A nanobody against ribosome hibernation-promoting factor

The nanobody covered a surface where a helix lies beside an exposed β-strand on ribosome hibernation-promoting factor, an HPF/YfiA family protein from Gammaproteobacteria. This surface offered backbone hydrogen bonds along the strand, aliphatic side chains between strand and helix, and charged groups around the margins. All structures and changes in binding described here were computed, and none was checked by experiment.

Target sequence: MDVTDALRDYVGEKLSRLERHFDKITNVQVIMEVEKLKQKIEATLRIAGGEIVANAEHEDMYAAIDLLIDKLDRQ

Starting nanobody: QVQLVESGGGLVQAGGSLRLSCAASESLSSFSSIGWFRQAPGPEREFVATIAWSLNIEYYRNSVKGRFTISRDNAKNTVYLQMNNMKPEDTAVYYCAARGPRDRGSGPSYKYWGQGTQVTVSS

Folding the sequences together gives this model.
Amino acid sequence: MDVTDALRDYVGEKLSRLERHFDKITNVQVIMEVEKLKQKIEATLRIAGGEIVANAEHEDMYAAIDLLIDKLDRQ
Amino acid sequence: QVQLVESGGGLVQAGGSLRLSCAASESLSSFSSIGWFRQAPGPEREFVATIAWSLNIEYYRNSVKGRFTISRDNAKNTVYLQMNNMKPEDTAVYYCAARGPRDRGSGPSYKYWGQGTQVTVSS
């Protein structure tokens, strides 16, 4: 696993800034997968009224995280 | 001064379950993140699951998705790892580790570690 504390901190920072877009986030689960050719991330946000799931992949994990945040931001 | 004490390890057959506990010597609110890492026979320690104080974000490695659940009991200063449908690949020494807000200037390193508890999954 090539996941670092810095990557998790980056995810946390981006999600905290995004929190204003959603009512009452009650739980967030983040799954990270590191492969030589692909870096994958999935997030599940439990909110009032439902659940939002997004995922992304890229050669670089920071880029995968940015793509994920963009997808969540569009919702 | 911060102490983390793991318990709950042992021998389990494949498909079985164990719950690990990590008792902290101070309030869990003192940590920005706390969770579990493991080291199998071999050189690398790997991330398993952590829970961040902010937003209660749970992080999991992909190989434990749907099988392991991290949780906390703030009244008992204890973090748990519920491990279900265990596989031989889960065999490792499991360590509790924590980061505190007091270390915000030192970057994202885990500074507090327990001594580890052995988990062995037989087929």

Residues are numbered sequentially along each chain, not by an antibody scheme. In the starting model, binder Glu58, Tyr60 and Asn62 paired through their backbones with target Val28, Val30 and Met32. Binder Leu55 and Tyr59, in CDR2, met the helix, as did Arg99 and Tyr110 in CDR3. Each mutant was made from and compared with the reference, the best design up to that point.

1. The prediction for G100P, R102Y, S106D and S109G together was essentially no change in binding. Of these CDR3 positions, only 109 reached the target, grazing its Asp5 as either serine or glycine. Elsewhere, the backbone of binder Asn56 gained a hydrogen bond to target Asn27, while backbone pairing with target Met32 was lost. The starting design remained the reference.

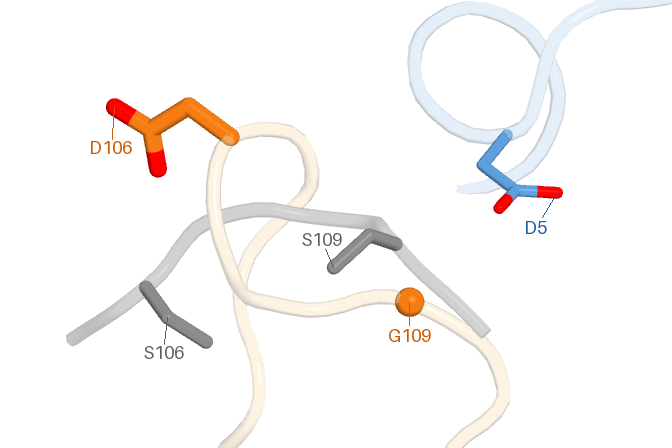
S109G and S106D are shown with target Asp5, with old side chains in gray, new ones in orange and the target in blue. Throughout, dashed lines are the polar contacts of just the one model drawn; the text follows the consensus of the predictions, so the two can differ.

2. Predicted engagement of the target by the Y59V mutant waned sharply. Binder Tyr59 had lain against target Arg8, Val11 and Val30 and hydrogen-bonded to the Arg8 backbone, linking helix and strand. The mutant could not be placed reliably on the target, and it was discarded. Valine, short and without a hydroxyl, probably could neither fill the space nor supply that bond.

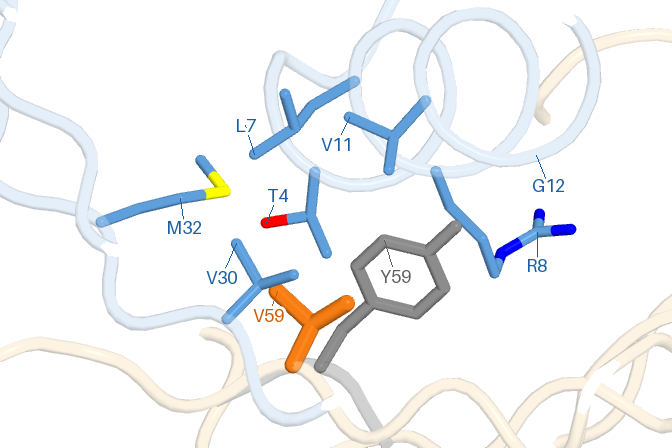
Y59V is shown among target Arg8, Val11, Gly12, Val30 and Met32.

3. With L55D, N56G, I57R and S109P, the modelled complex weakened greatly, and the reference stood. Binder Leu55 had rested on target Leu15 and Glu19, and binder Ile57 on target Val28, whereas the other two positions had made only glancing contact. No dependable binding arrangement emerged. Placing charges against a largely nonpolar patch was a plausible cause, although the four effects could not be separated.

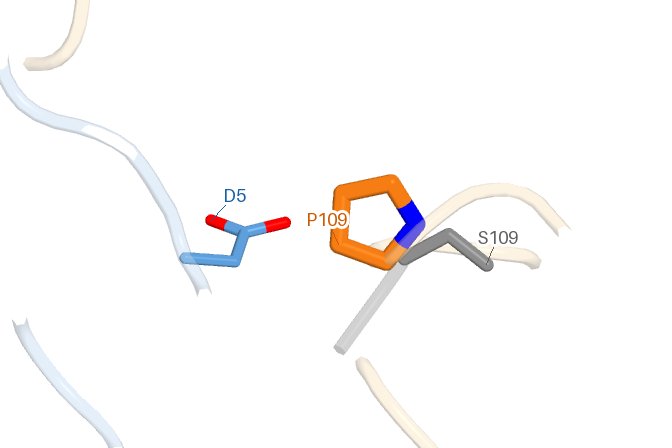
S109P is shown with target Asp5, the mutant superimposed on the reference pose.

4. The I57T mutant was predicted to bind far more tightly and became the reference. Threonine kept the contact that isoleucine had made with target Val28. Nearby, binder Leu55 now reached target Ile25, and the backbone of binder Asn56 hydrogen-bonded to target Asn27. Threonine retains the β-branching that suits a strand but is smaller, which may have let the adjoining loop settle closer to the target.

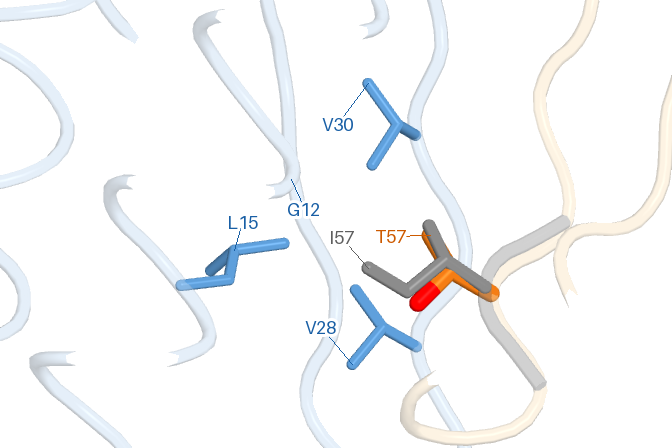
I57T is shown with target Gly12, Leu15, Val28 and Val30.

5. The computed result for L55F was a loss of binding, so leucine was kept. Binder Leu55 had touched target Leu15, Glu19, Ile25 and Val28. Phenylalanine retained the first three, added target Ser16 and met Val28 through a backbone hydrogen bond. These contacts did not explain the loss, though a rigid ring may have fitted the patch less comfortably.

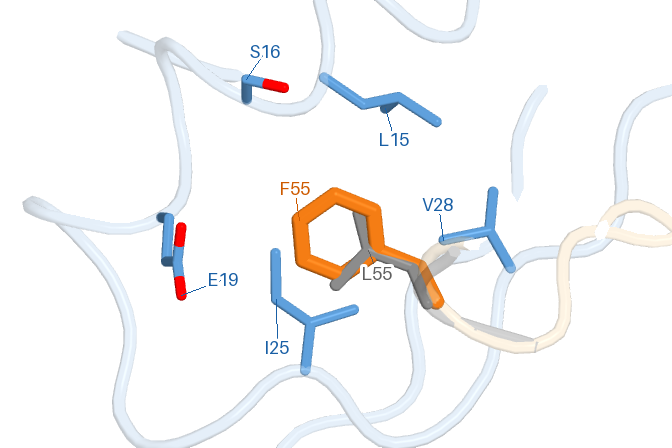
L55F is shown with target Leu15, Ser16, Glu19, Ile25 and Val28.

6. Modelled engagement by the mutant carrying T50Y, T57S, E58D and Y59K fell steeply, and the set was dropped. No trustworthy pose was found. Three of the mutations lay in the stretch running along the target strand, where binder Thr57 had touched target Val28 and binder Glu58 had hydrogen-bonded to target Asn27 and Gln29. Shortening both side chains could have contributed, as could exchanging the Tyr59 ring for a positive charge beside target Arg8 or enlarging binder residue 50.

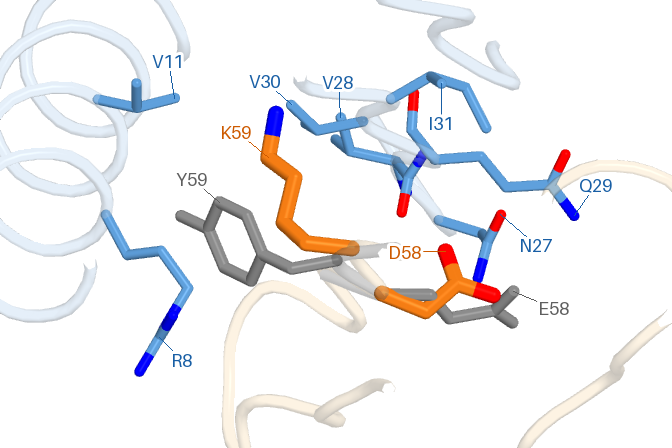
Y59K and E58D are superimposed on the reference pose, with target Arg8, Val11, Asn27, Gln29 and Val30.

7. Owing to T50R, the predicted complex became much weaker, and threonine stayed. Binder Thr50 had only brushed target Arg8, yet the mutant had no well-defined position on the target. A long, positive side chain probably crowded or repelled that arginine. A position that contributes little contact can still restrict what fits there.

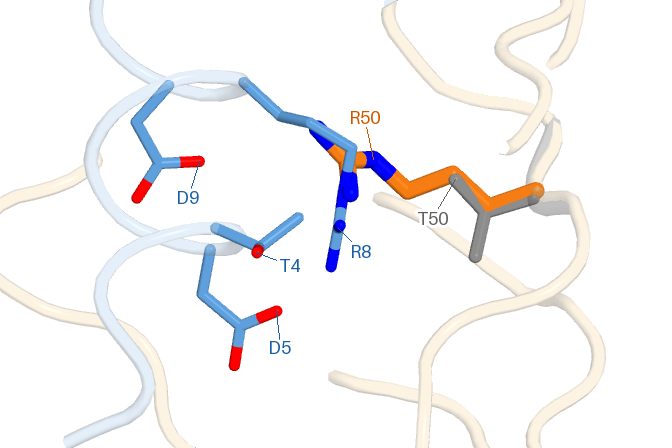
T50R is superimposed on the reference pose, with target Thr4, Asp5, Arg8 and Asp9.

8. The mutant combining E58S and R102K was expected to bind far less tightly than the reference and was set aside. Binder Ser58 preserved backbone pairing with target Val28 and Val30 and added a bond to the Val28 backbone, but it lost the glutamate's hydrogen bonds to target Asn27 and Gln29. Binder residue 102 gave up only a marginal contact with target Asp9. The loss of the glutamate's reach was therefore the likelier cause, although it was not tested alone.

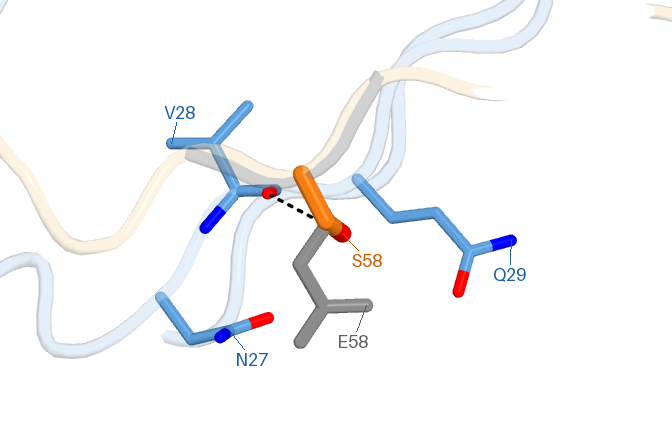
E58S is shown with target Asn27, Val28 and Gln29.

9. The prediction for T57I, G100P, S109G and K111A was a loss of binding, and the reference was unchanged. The restored isoleucine touched target Leu15 and Val30 as well as Val28, and binder Arg102 gained a salt bridge to target Glu13. However, the contacts with target Ile25 and Asn27 that had arrived with I57T disappeared, as did the backbone bond from binder Tyr60 to target Met32. This pattern supported a preference for threonine at 57, although the CDR3 mutations, which loosened the contact of residue 109 with target Asp5, may have shared in the loss.

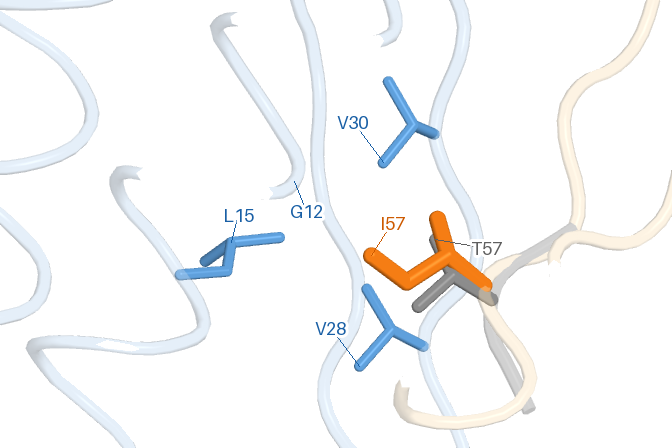
T57I is shown with target Gly12, Leu15, Val28 and Val30.

10. Computed engagement by the Y59W mutant declined severely, and tyrosine was retained. Tryptophan still lay against target Arg8, Val11 and Val30 and also reached Met32, but the tyrosine's hydrogen bonds to the backbone of target Arg8 and Gly12 were gone. Binder Tyr60 also lost its backbone bond to target Met32. Considered with Y59V, this suggested that the site required a ring with a well-placed hydroxyl, for which extra bulk was no substitute.

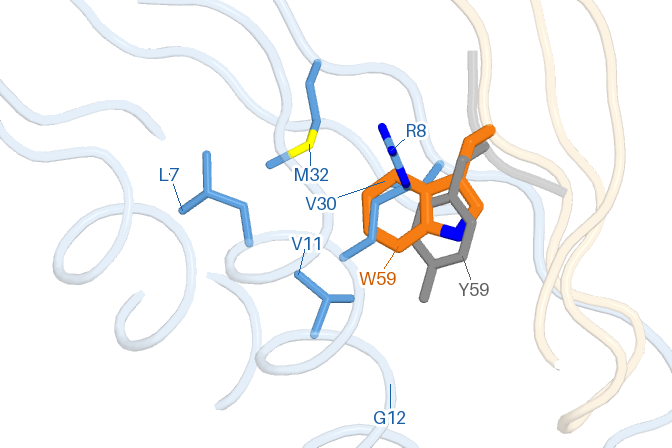
Y59W is shown among target Leu7, Arg8, Val11, Gly12, Val30 and Met32.

11. With Y110F, the modelled complex stayed about as strong as before. Either ring rested on target Asp5, so the hydroxyl of binder Tyr110 appeared dispensable, in contrast to that of Tyr59. The mutation was not carried forward.

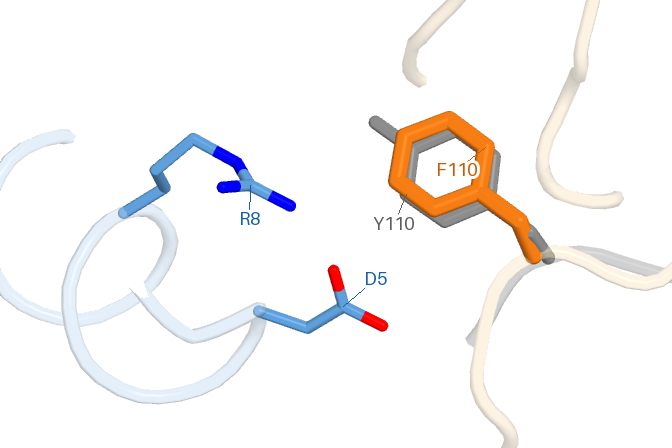
Y110F is shown with target Asp5 and Arg8.

12. The mutant bearing L55N, T57W, E58Y and R102K was predicted to bind much less tightly and was rejected. It yielded no reliable pose, leaving only the former contacts as a guide. Asparagine may have been too polar for the patch around target Leu15 and Ile25, tryptophan too large beside target Val28, and tyrosine unable to reproduce the bonds to target Asn27 and Gln29. No single mutation could be held responsible.

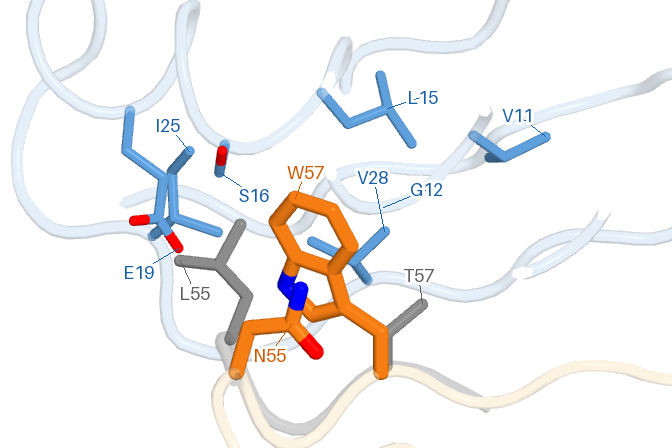
L55N and T57W are shown with target residues including Leu15, Glu19, Ile25 and Val28.

13. The computed result for R99K with G105D was a gain in binding, and this mutant became the reference. Binder Arg99 had formed a salt bridge with target Asp9, whereas Lys99 bridged both Asp5 and Asp9, a helical turn apart, and also lay against Asp5. Binder residue 105 had no lasting target contact in either form. Sharing one positive charge between the carboxylates was a plausible source of the gain, but the mutations were not tested separately.

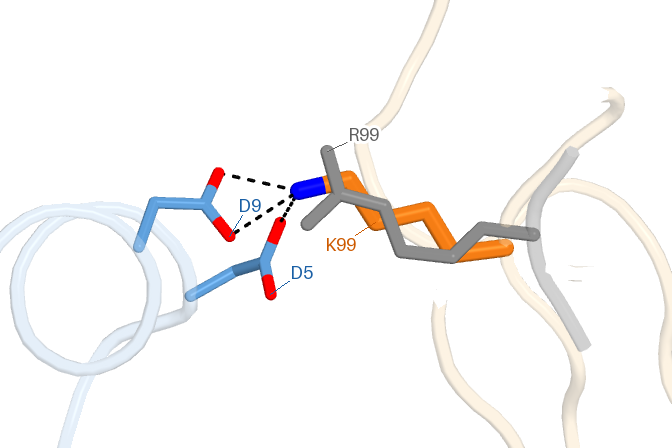
R99K is shown with target Asp5 and Asp9.

14. Predicted engagement by the mutant with I34M, G100P, P101R and S109G intensified, and all four mutations entered the reference. Binder positions 34, 100 and 101 made no persistent contact before or after, and 109 continued to graze target Asp5. Binder Asn56 exchanged a hydrogen bond to the backbone of target Thr26 for backbone pairing with target Val28. The contacts at the mutated sites did not account for the gain, which may have arisen indirectly through loop shape.

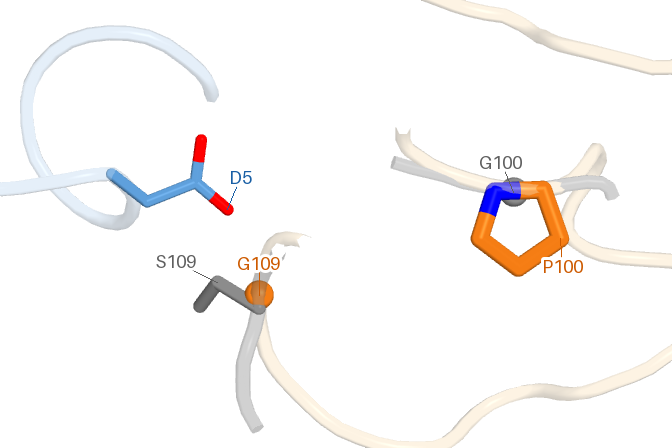
S109G and G100P are shown with target Asp5.

15. With N56D, E58F, Y59V and Y110W, the computed complex weakened markedly, and the reference stood. Binder residues 56 and 58 kept their backbone pairing, but Phe58 lacked the hydrogen bonds to target Asn27 and Gln29. Binder Val59 touched only target Val30 and Met32, relinquishing the helix, and binder Phe47 lost contact with target Arg8. Binder Trp110 gained a hydrogen bond to target Asp5 and contact with Arg8, apparently too little to offset the losses in CDR2.

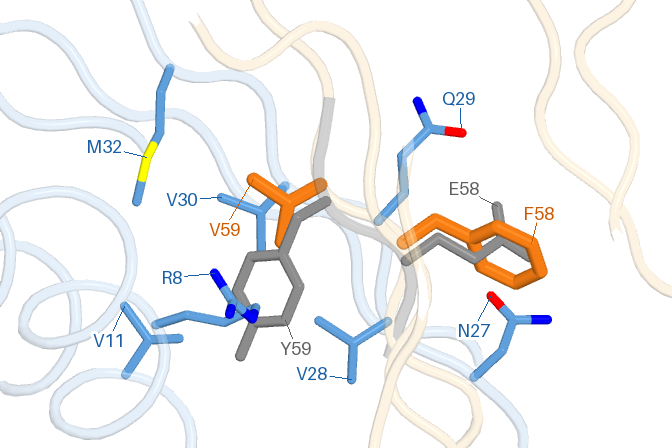
E58F and Y59V are shown with target Arg8, Val11, Asn27, Gln29, Val30 and Met32.

16. The mutant pairing L55I with Y59W was expected to bind far less tightly and was not adopted. Binder Ile55 touched target Leu15 and Val28 but no longer Glu19 or Ile25. Binder Trp59 again reached target Met32 while forfeiting the bonds to the backbone of target Arg8 and Gly12. Because Y59W alone had produced a large predicted loss, the effect of L55I remained uncertain.

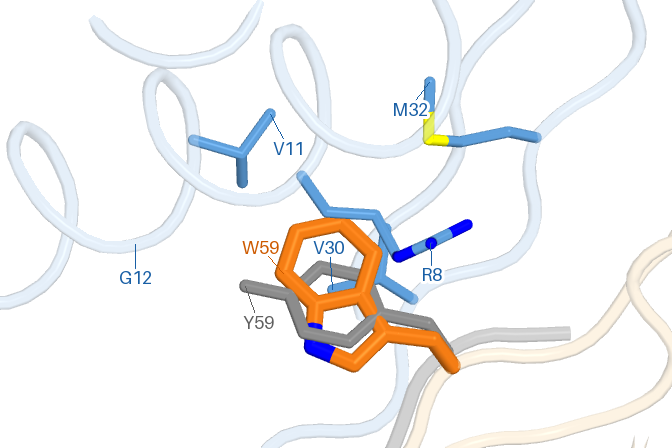
Y59W is shown with target Arg8, Val11, Gly12, Val30 and Met32.

The best design overall was mutant 14, which carried I34M, I57T, R99K, G100P, P101R, G105D and S109G. It was predicted to bind far better than the starting nanobody, and its interface was modelled with confidence.

Final nanobody: QVQLVESGGGLVQAGGSLRLSCAASESLSSFSSMGWFRQAPGPEREFVATIAWSLNTEYYRNSVKGRFTISRDNAKNTVYLQMNNMKPEDTAVYYCAAKPRRDRDSGPGYKYWGQGTQVTVSS

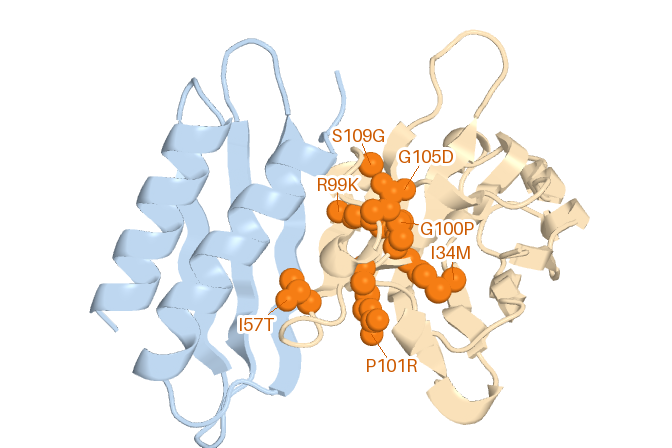
The final complex is shown with the target in pale blue, the binder in pale orange and side chains that differ from the start as orange spheres.

The predictions favored a binder whose CDR2 and adjoining framework paired with the target strand from Val28 to Met32, with side chains suited to each part of the surface. On the binder, these were leucine at 55 for the patch around target Leu15 and Ile25, a compact threonine at 57, glutamate at 58 to reach target Asn27 and Gln29, and tyrosine at 59 to pack between strand and helix while bonding to the helix backbone. Binder Phe47, Tyr60, Asn62 and Lys65 also formed part of the interface but were never varied. Toward target Asp5 and Asp9, the favored design presented lysine at 99, and either tyrosine or phenylalanine served at 110. The models disfavored valine or tryptophan at binder position 59, phenylalanine at 55 and arginine at 50, along with combinations that replaced Glu58 or put charges at 55 and 57. Added packing generally failed to improve predicted binding when it came at the expense of well-placed hydrogen bonds.